A binder for this site on the GSKIP domain-containing protein from Neoptera faced a surface of mixed chemistry. Along a helical stretch of the target, aromatic and aliphatic side chains lay among lysines and glutamates, so a partner had to cover nonpolar groups while accommodating the charges beside them.

Target sequence: MESNGETIIQWKKEAQSVLNDIKLHVQDVELSNLQPPSSGVYFNITTLENKKFCIYLGRPGFKVVGNNYDDITIVNNNQVYETPYALLNNISDQYAQSFENLITNKLLELKEKN

Starting binder sequence: SEDELITEIIRELAKNPENSKKLFKKMIKKGDQEALQLLQKVIKKGEKISGVSKEEVKEVAKALNEAGFFFNLSQ

Computed backbone of the complex, before any changes:
Amino acid sequence: MESNGETIIQWKKEAQSVLNDIKLHVQDVELSNLQPPSSGVYFNITTLENKKFCIYLGRPGFKVVGNNYDDITIVNNNQVYETPYALLNNISDQYAQSFENLITNKLLELKEKN
Amino acid sequence: SEDELITEIIRELAKNPENSKKLFKKMIKKGDQEALQLLQKVIKKGEKISGVSKEEVKEVAKALNEAGFFFNLSQ
């Protein structure tokens, strides 16, 4: 059972962790300026393709709620992603290549250590 | 450190199994045996790193097997 104050703090910490995890694979990611609901948090993404989205993160997962920063006008979106990576696979065509580059660069680094 | 790098590779691959499988299929199609051998090394050494979960290692190995590169993990 959650209290409203603790839930908001927990969602902001969760969102900050997500922001740190994905920032190498997007042009920009930041917490939204919108007042967060008690059930979750909003954050904004500019994809590698220069597309902008507002994302809701809550208990069900990640959902696109707007096609611009701080925009929550999409009300009938049923698509919820369990991970930020599944979200990025859907909204950013260049994300897959960015992921592949990260892995292959780390494998090259591993080879150079030997 | 080598263990840190292996841990990072396993975690990134395990987080995103669909894109991992796509990458592995590309490596197999290209005949990139060096990359595939490095992946095998990552998986085998990752099994022995205490900070890496066995479930993460199994997820990466599963993606590699599904992409068409078969090997056995110790269980």

All structures and binding effects described here were inferred by computation, not observed in experiments.

The starting design was a 75-residue minibinder. Its first helix ran along target L102, I103, K106 and L110, and the following loop met target Y95 and F99. Its second helix lay against target A96, F99, E100 and I103, and its third reached target L107, K111 and N114. Each step edited the template, meaning the best design up to that point.

## Step 1: K15E and N16G

Versus the template, the K15E/N16G variant was predicted to be the weaker binder. Binder K15, ending the first helix, had hydrogen-bonded to target Y85; glutamate lost that bond and put negative charge near target D21. In the loop, glycine gave up the hydrogen bond from binder N16 to target Y95 and most contact with target F99. Either edit could have been responsible, and neither was kept.

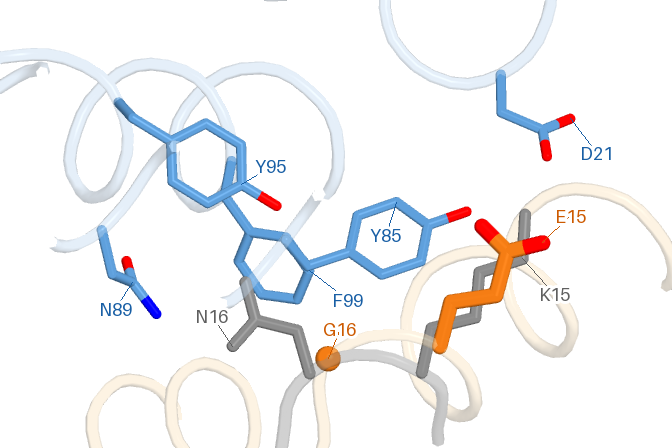
K15E and N16G near target D21, Y85, Y95 and F99, with old side chains gray, new ones orange and target residues blue. Only one of the repeated predictions is pictured each time, with dashes for its possible hydrogen bonds; only those that persist from model to model count as bonds in the text.

## Step 2: E34R

Against the target, the E34R form was computed to perform on a par with the template. Binder E34, in the third helix, had formed a salt bridge with target K111. Arginine still rested against that lysine despite the like charge, suggesting that the bridge contributed little. The template stayed unchanged.

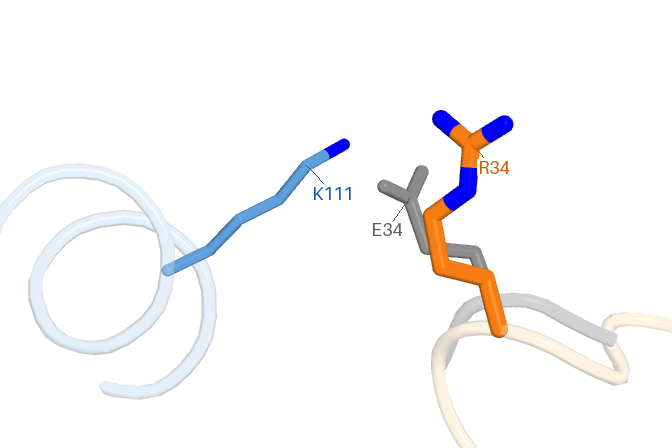
E34R beside target K111.

## Step 3: N16F

For N16F, the predicted outcome was a loss of affinity. The new ring in the binder's loop touched target H25, Y85 and F99 but could not hydrogen-bond to target Y95, and binder K15 no longer lay against target Y85. Nonpolar contact apparently did not repay these losses, and the edit was dropped.

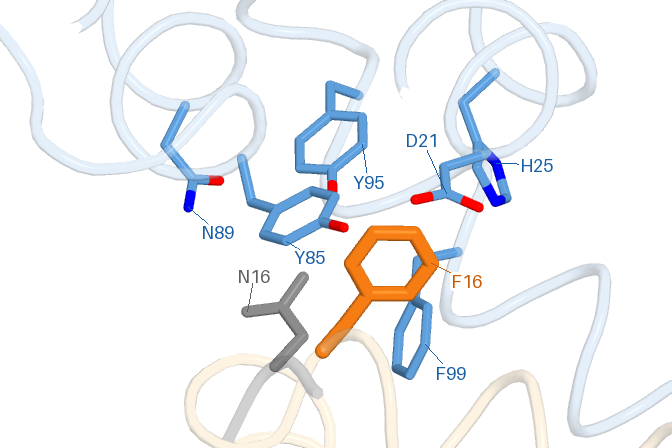
N16F among target H25, Y85, Y95 and F99.

## Step 4: S1D

The S1D variant was modelled as about as good a binder as the template. The binder's first residue only grazed target K113, whether serine or aspartate, so the added charge found no firm partner. Serine remained.

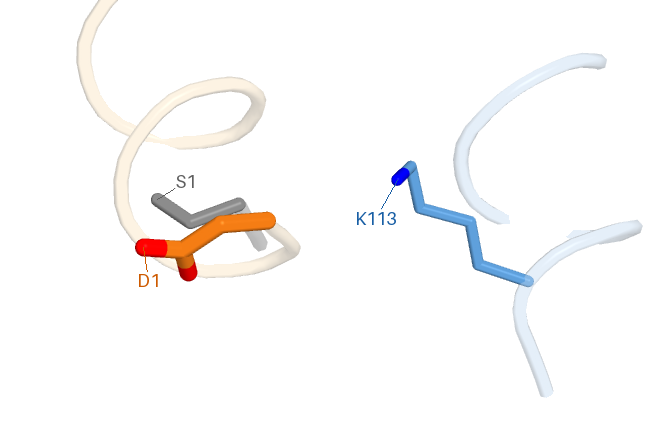
S1D near target K113.

## Step 5: I9R and L23E

The I9R/L23E form was predicted to perform far worse than the template and was discarded. Binder I9, in the first helix, had leaned on target K106, and binder L23, in the second, on target E100 and I103. The variant could not be placed reliably, leaving its contacts unknown. Burying charges in place of hydrocarbon was a plausible cause, though the edits could not be separated.

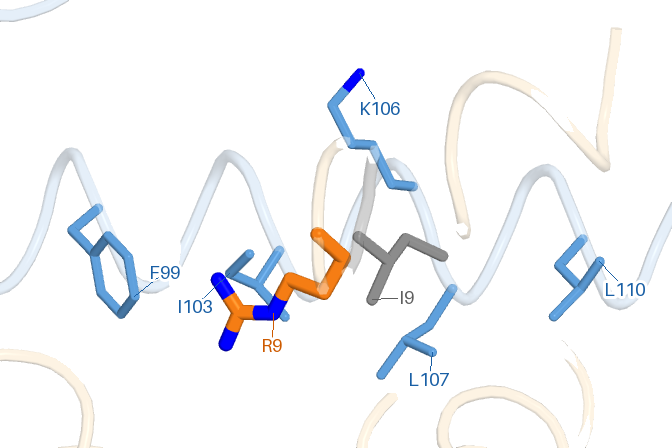
I9R laid onto the earlier design's pose, near target I103, K106 and L107.

## Step 6: L23R

A loss of affinity was predicted for L23R. Arginine kept contact with target I103 and hydrogen-bonded to target T104, but neither it nor binder K26 now packed against target E100. The new bond probably failed to compensate for leucine's nonpolar fit, and leucine stayed.

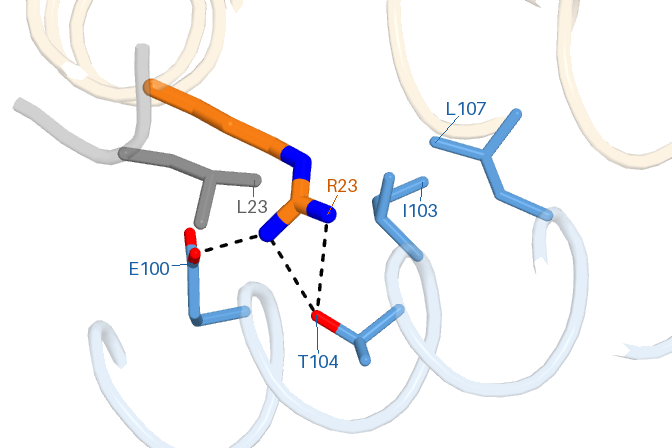
L23R facing target E100, I103 and T104.

## Step 7: L5F

Versus the template, the L5F variant was expected to bind about equally well. Binder L5, in the first helix, had touched target K106, E109, L110 and K113. Phenylalanine kept all but K106, while binder I9 gained contact with target L107. There seemed to be room for a larger nonpolar group but no reward, and the edit was not adopted.

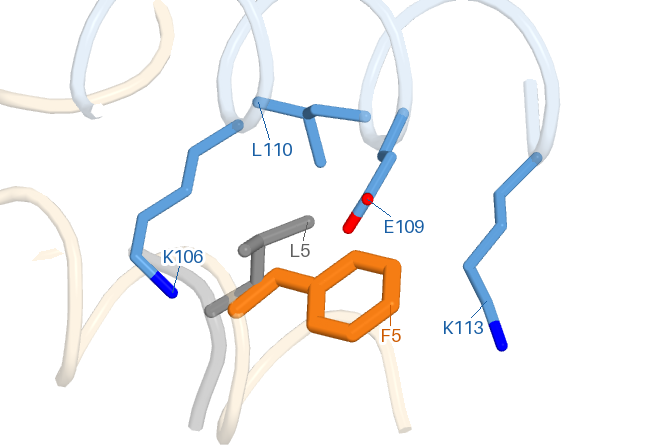
L5F beside target K106, E109, L110 and K113.

## Step 8: S1G and I9H

The S1G/I9H form performed far worse than the template in the prediction and was set aside. No dependable arrangement of the complex emerged. Binder S1 had merely brushed target K113, whereas binder I9 had sat against target K106. Suspicion fell on the polar replacement of isoleucine, as in step 5, although neither step isolated it.

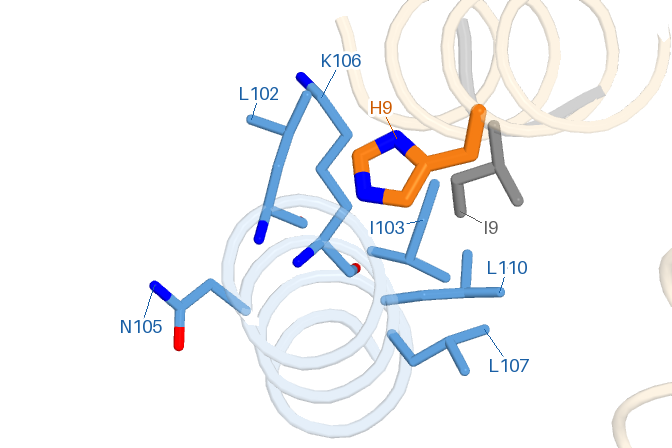
I9H laid onto the earlier design's pose, near target I103, K106, L107 and L110.

## Step 9: E8R and E34A

For E8R with E34A, the predicted affinity was essentially unchanged. In the binder's first helix, R8 lay against target K106, replacing a salt bridge with like charges, while A34 lost hold of target K111. These ion pairs appeared dispensable, perhaps because water competed well for the charged groups. Neither edit was carried forward.

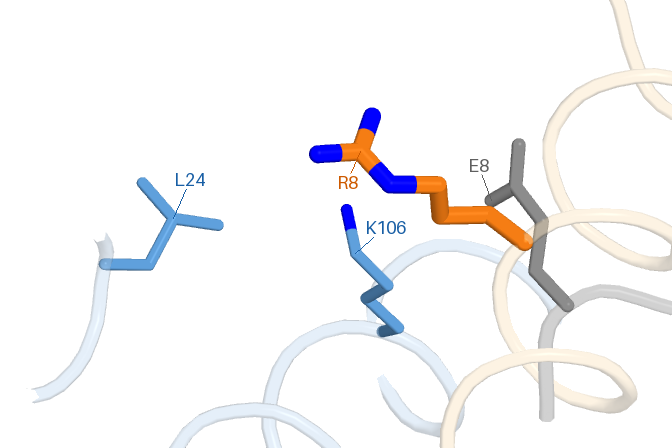
E8R near target L24 and K106.

## Step 10: S1D and L13Y

Versus the template, the S1D/L13Y variant was predicted to be by far the weaker binder and was rejected. S1D alone had been neutral, which implicated L13Y in the first helix. Tyrosine met target I103 as leucine had, so the contacts did not explain the loss. Its rigid ring and hydroxyl may have suited this nonpolar spot poorly.

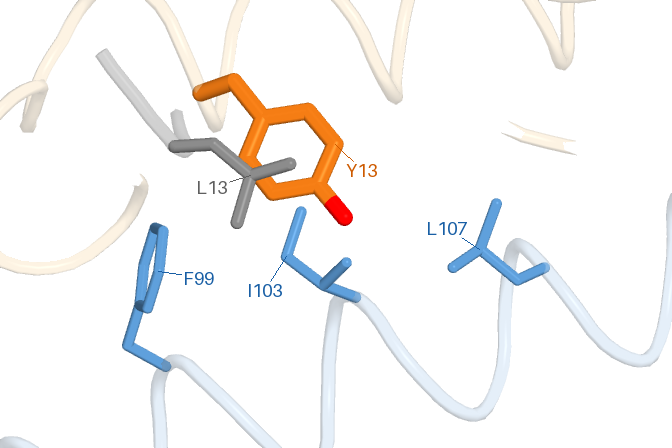
L13Y facing target F99, I103 and L107.

## Step 11: N16W and L23K

The N16W/L23K form was computed to perform far worse than the template. Tryptophan lost the hydrogen bond to target Y95 and scarcely reached target F99, while lysine left target I103. Binder N19 also parted from target F99, and binder K26 from target E100. Together the edits seemed to loosen the loop and second helix, and both were dropped.

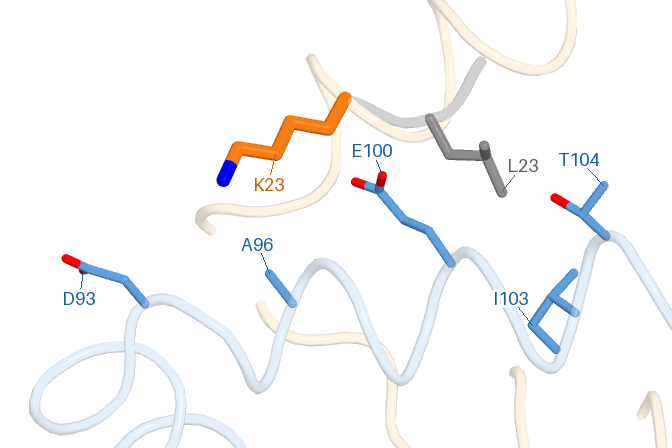
L23K near target A96, E100, I103 and T104.

## Step 12: K22S

For K22S, the predicted outcome was a gain of affinity, and the variant became the template. This second-helix position made only glancing contact with target E100 before and after, so the contacts offered no clear reason for the gain.

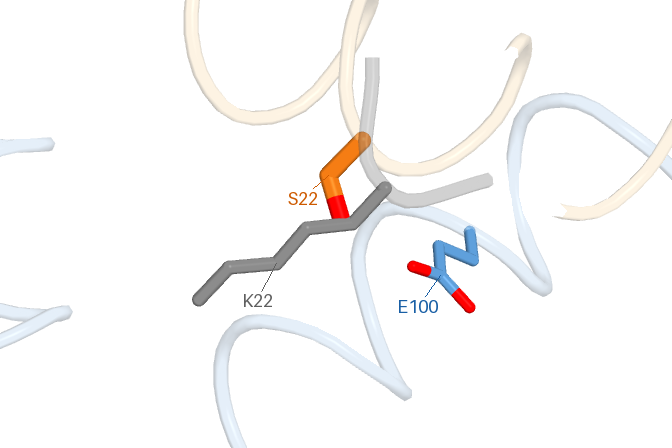
K22S near target E100.

## Step 13: E12D and N16D

Versus the new template, the E12D/N16D variant was predicted to be the stronger binder. In the first helix, the shorter D12 stayed against target L102 and formed a salt bridge with target K106. In the loop, D16 preserved asparagine's contacts with target Y85, F99 and Y95 and added a hydrogen bond to target N89, consistent with a carboxylate being a strong acceptor of similar size. Either or both could have helped, and both joined K22S in the template.

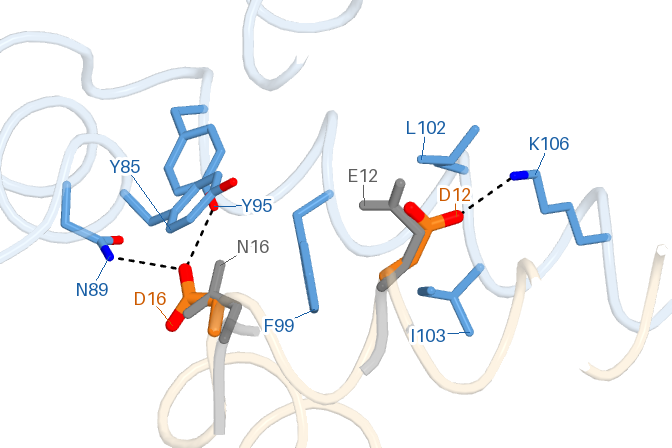
E12D and N16D with target Y85, N89, Y95, F99, L102 and K106.

## Step 14: D16W and L23K

The D16W/L23K form was expected to perform far worse than the template. Tryptophan touched target F99 but forfeited the hydrogen bonds to target N89 and Y95. Lysine withdrew from target I103 and T104, and binder K26 lost its salt bridge to target E100. New contacts from binder P17 evidently did not compensate, and the pair was discarded.

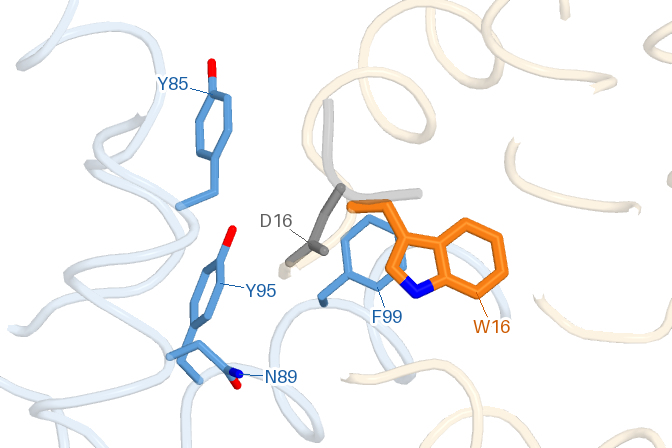
D16W among target Y85, N89, Y95 and F99.

## Step 15: L13M

No appreciable change in affinity was predicted for L13M. Methionine maintained the contact with target I103, and binder I9 gained contact with target L107 and L110. A flexible nonpolar chain could presumably adapt where tyrosine had not. The template kept leucine.

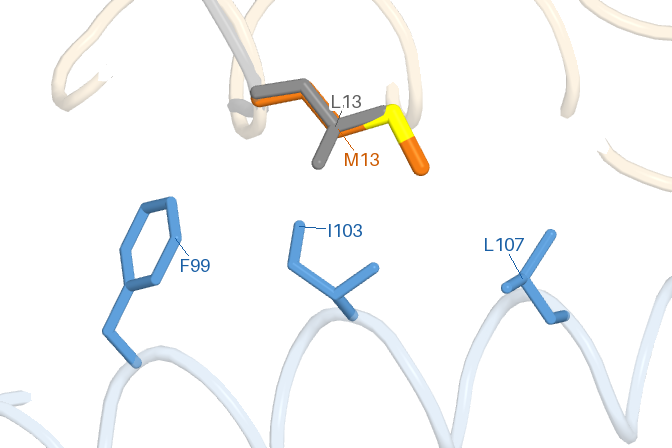
L13M facing target F99, I103 and L107.

## Step 16: K41L and F70D

The K41L/F70D variant was modelled as roughly the template's equal in binding. Leucine removed the hydrogen bond from the binder's third helix to the target's terminal N114, while binder loop position 70 had no lasting contact in either form. A bond to a chain end was probably worth little. Neither edit was retained.

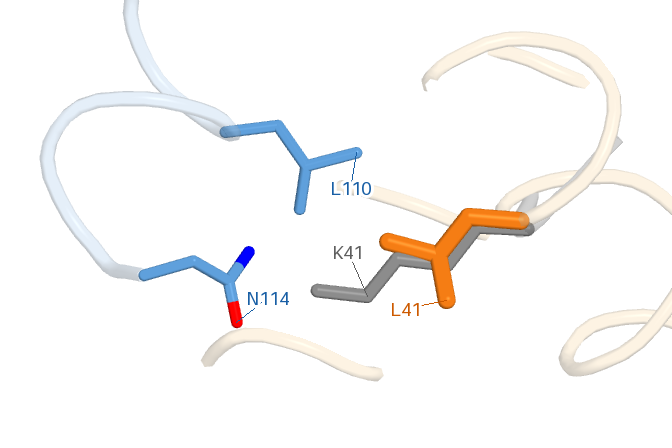
K41L near target L110 and N114.

## Step 17: F69Y

Against the target, the F69Y form was predicted to perform on a par with the template. Neither ring at this binder loop position engaged the target consistently, leaving the added hydroxyl without a partner there. The edit was not kept.

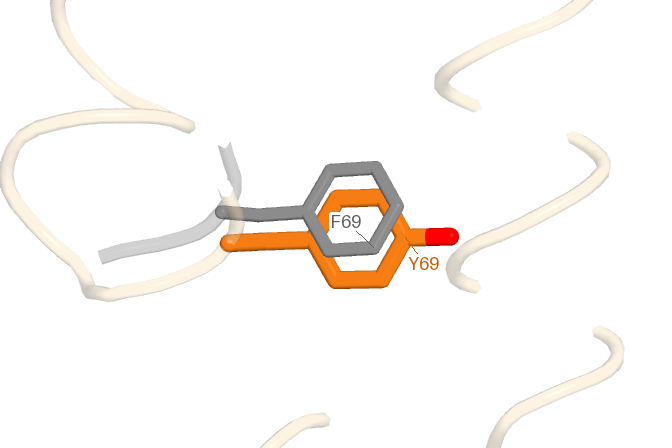
F69Y, with no target residue close enough to be drawn.

## The final design

The best design overall came from step 13 and carried E12D, N16D and K22S. It was predicted to bind better than the start, with a confidently modelled interface.

Final binder sequence: SEDELITEIIRDLAKDPENSKSLFKKMIKKGDQEALQLLQKVIKKGEKISGVSKEEVKEVAKALNEAGFFFNLSQ

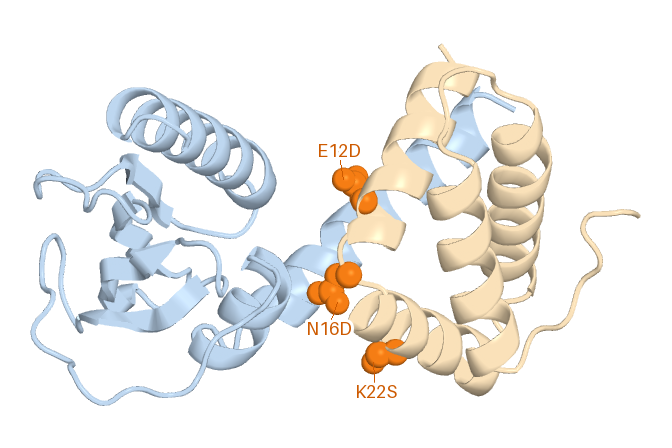
The final complex, with the target pale blue, the binder pale orange and the side chains changed by E12D, N16D and K22S as orange spheres.

The predictions favored aliphatic side chains at binder positions 9, 13 and 23, facing the target helix around I103 and K106. Binder L5, I6, L38 and L39 extended this nonpolar surface over target L107 and L110. Phenylalanine at binder position 5 and methionine at 13 were tolerated. Variants with a charge at 23, arginine or histidine at 9, or tyrosine at 13 fared worse, though only L23R was tested alone.

At binder position 16, the predictions favored a compact hydrogen-bonding side chain directed at target N89 and Y95, and disfavored variants bearing glycine or an aromatic ring. The best combination placed aspartate there and at 12, within reach of target K106, with serine at 22. Salt bridges from binder positions 8 and 34 appeared optional. In these models, the target was best served by a well-fitted nonpolar center, free of added charge, with short polar side chains beside it.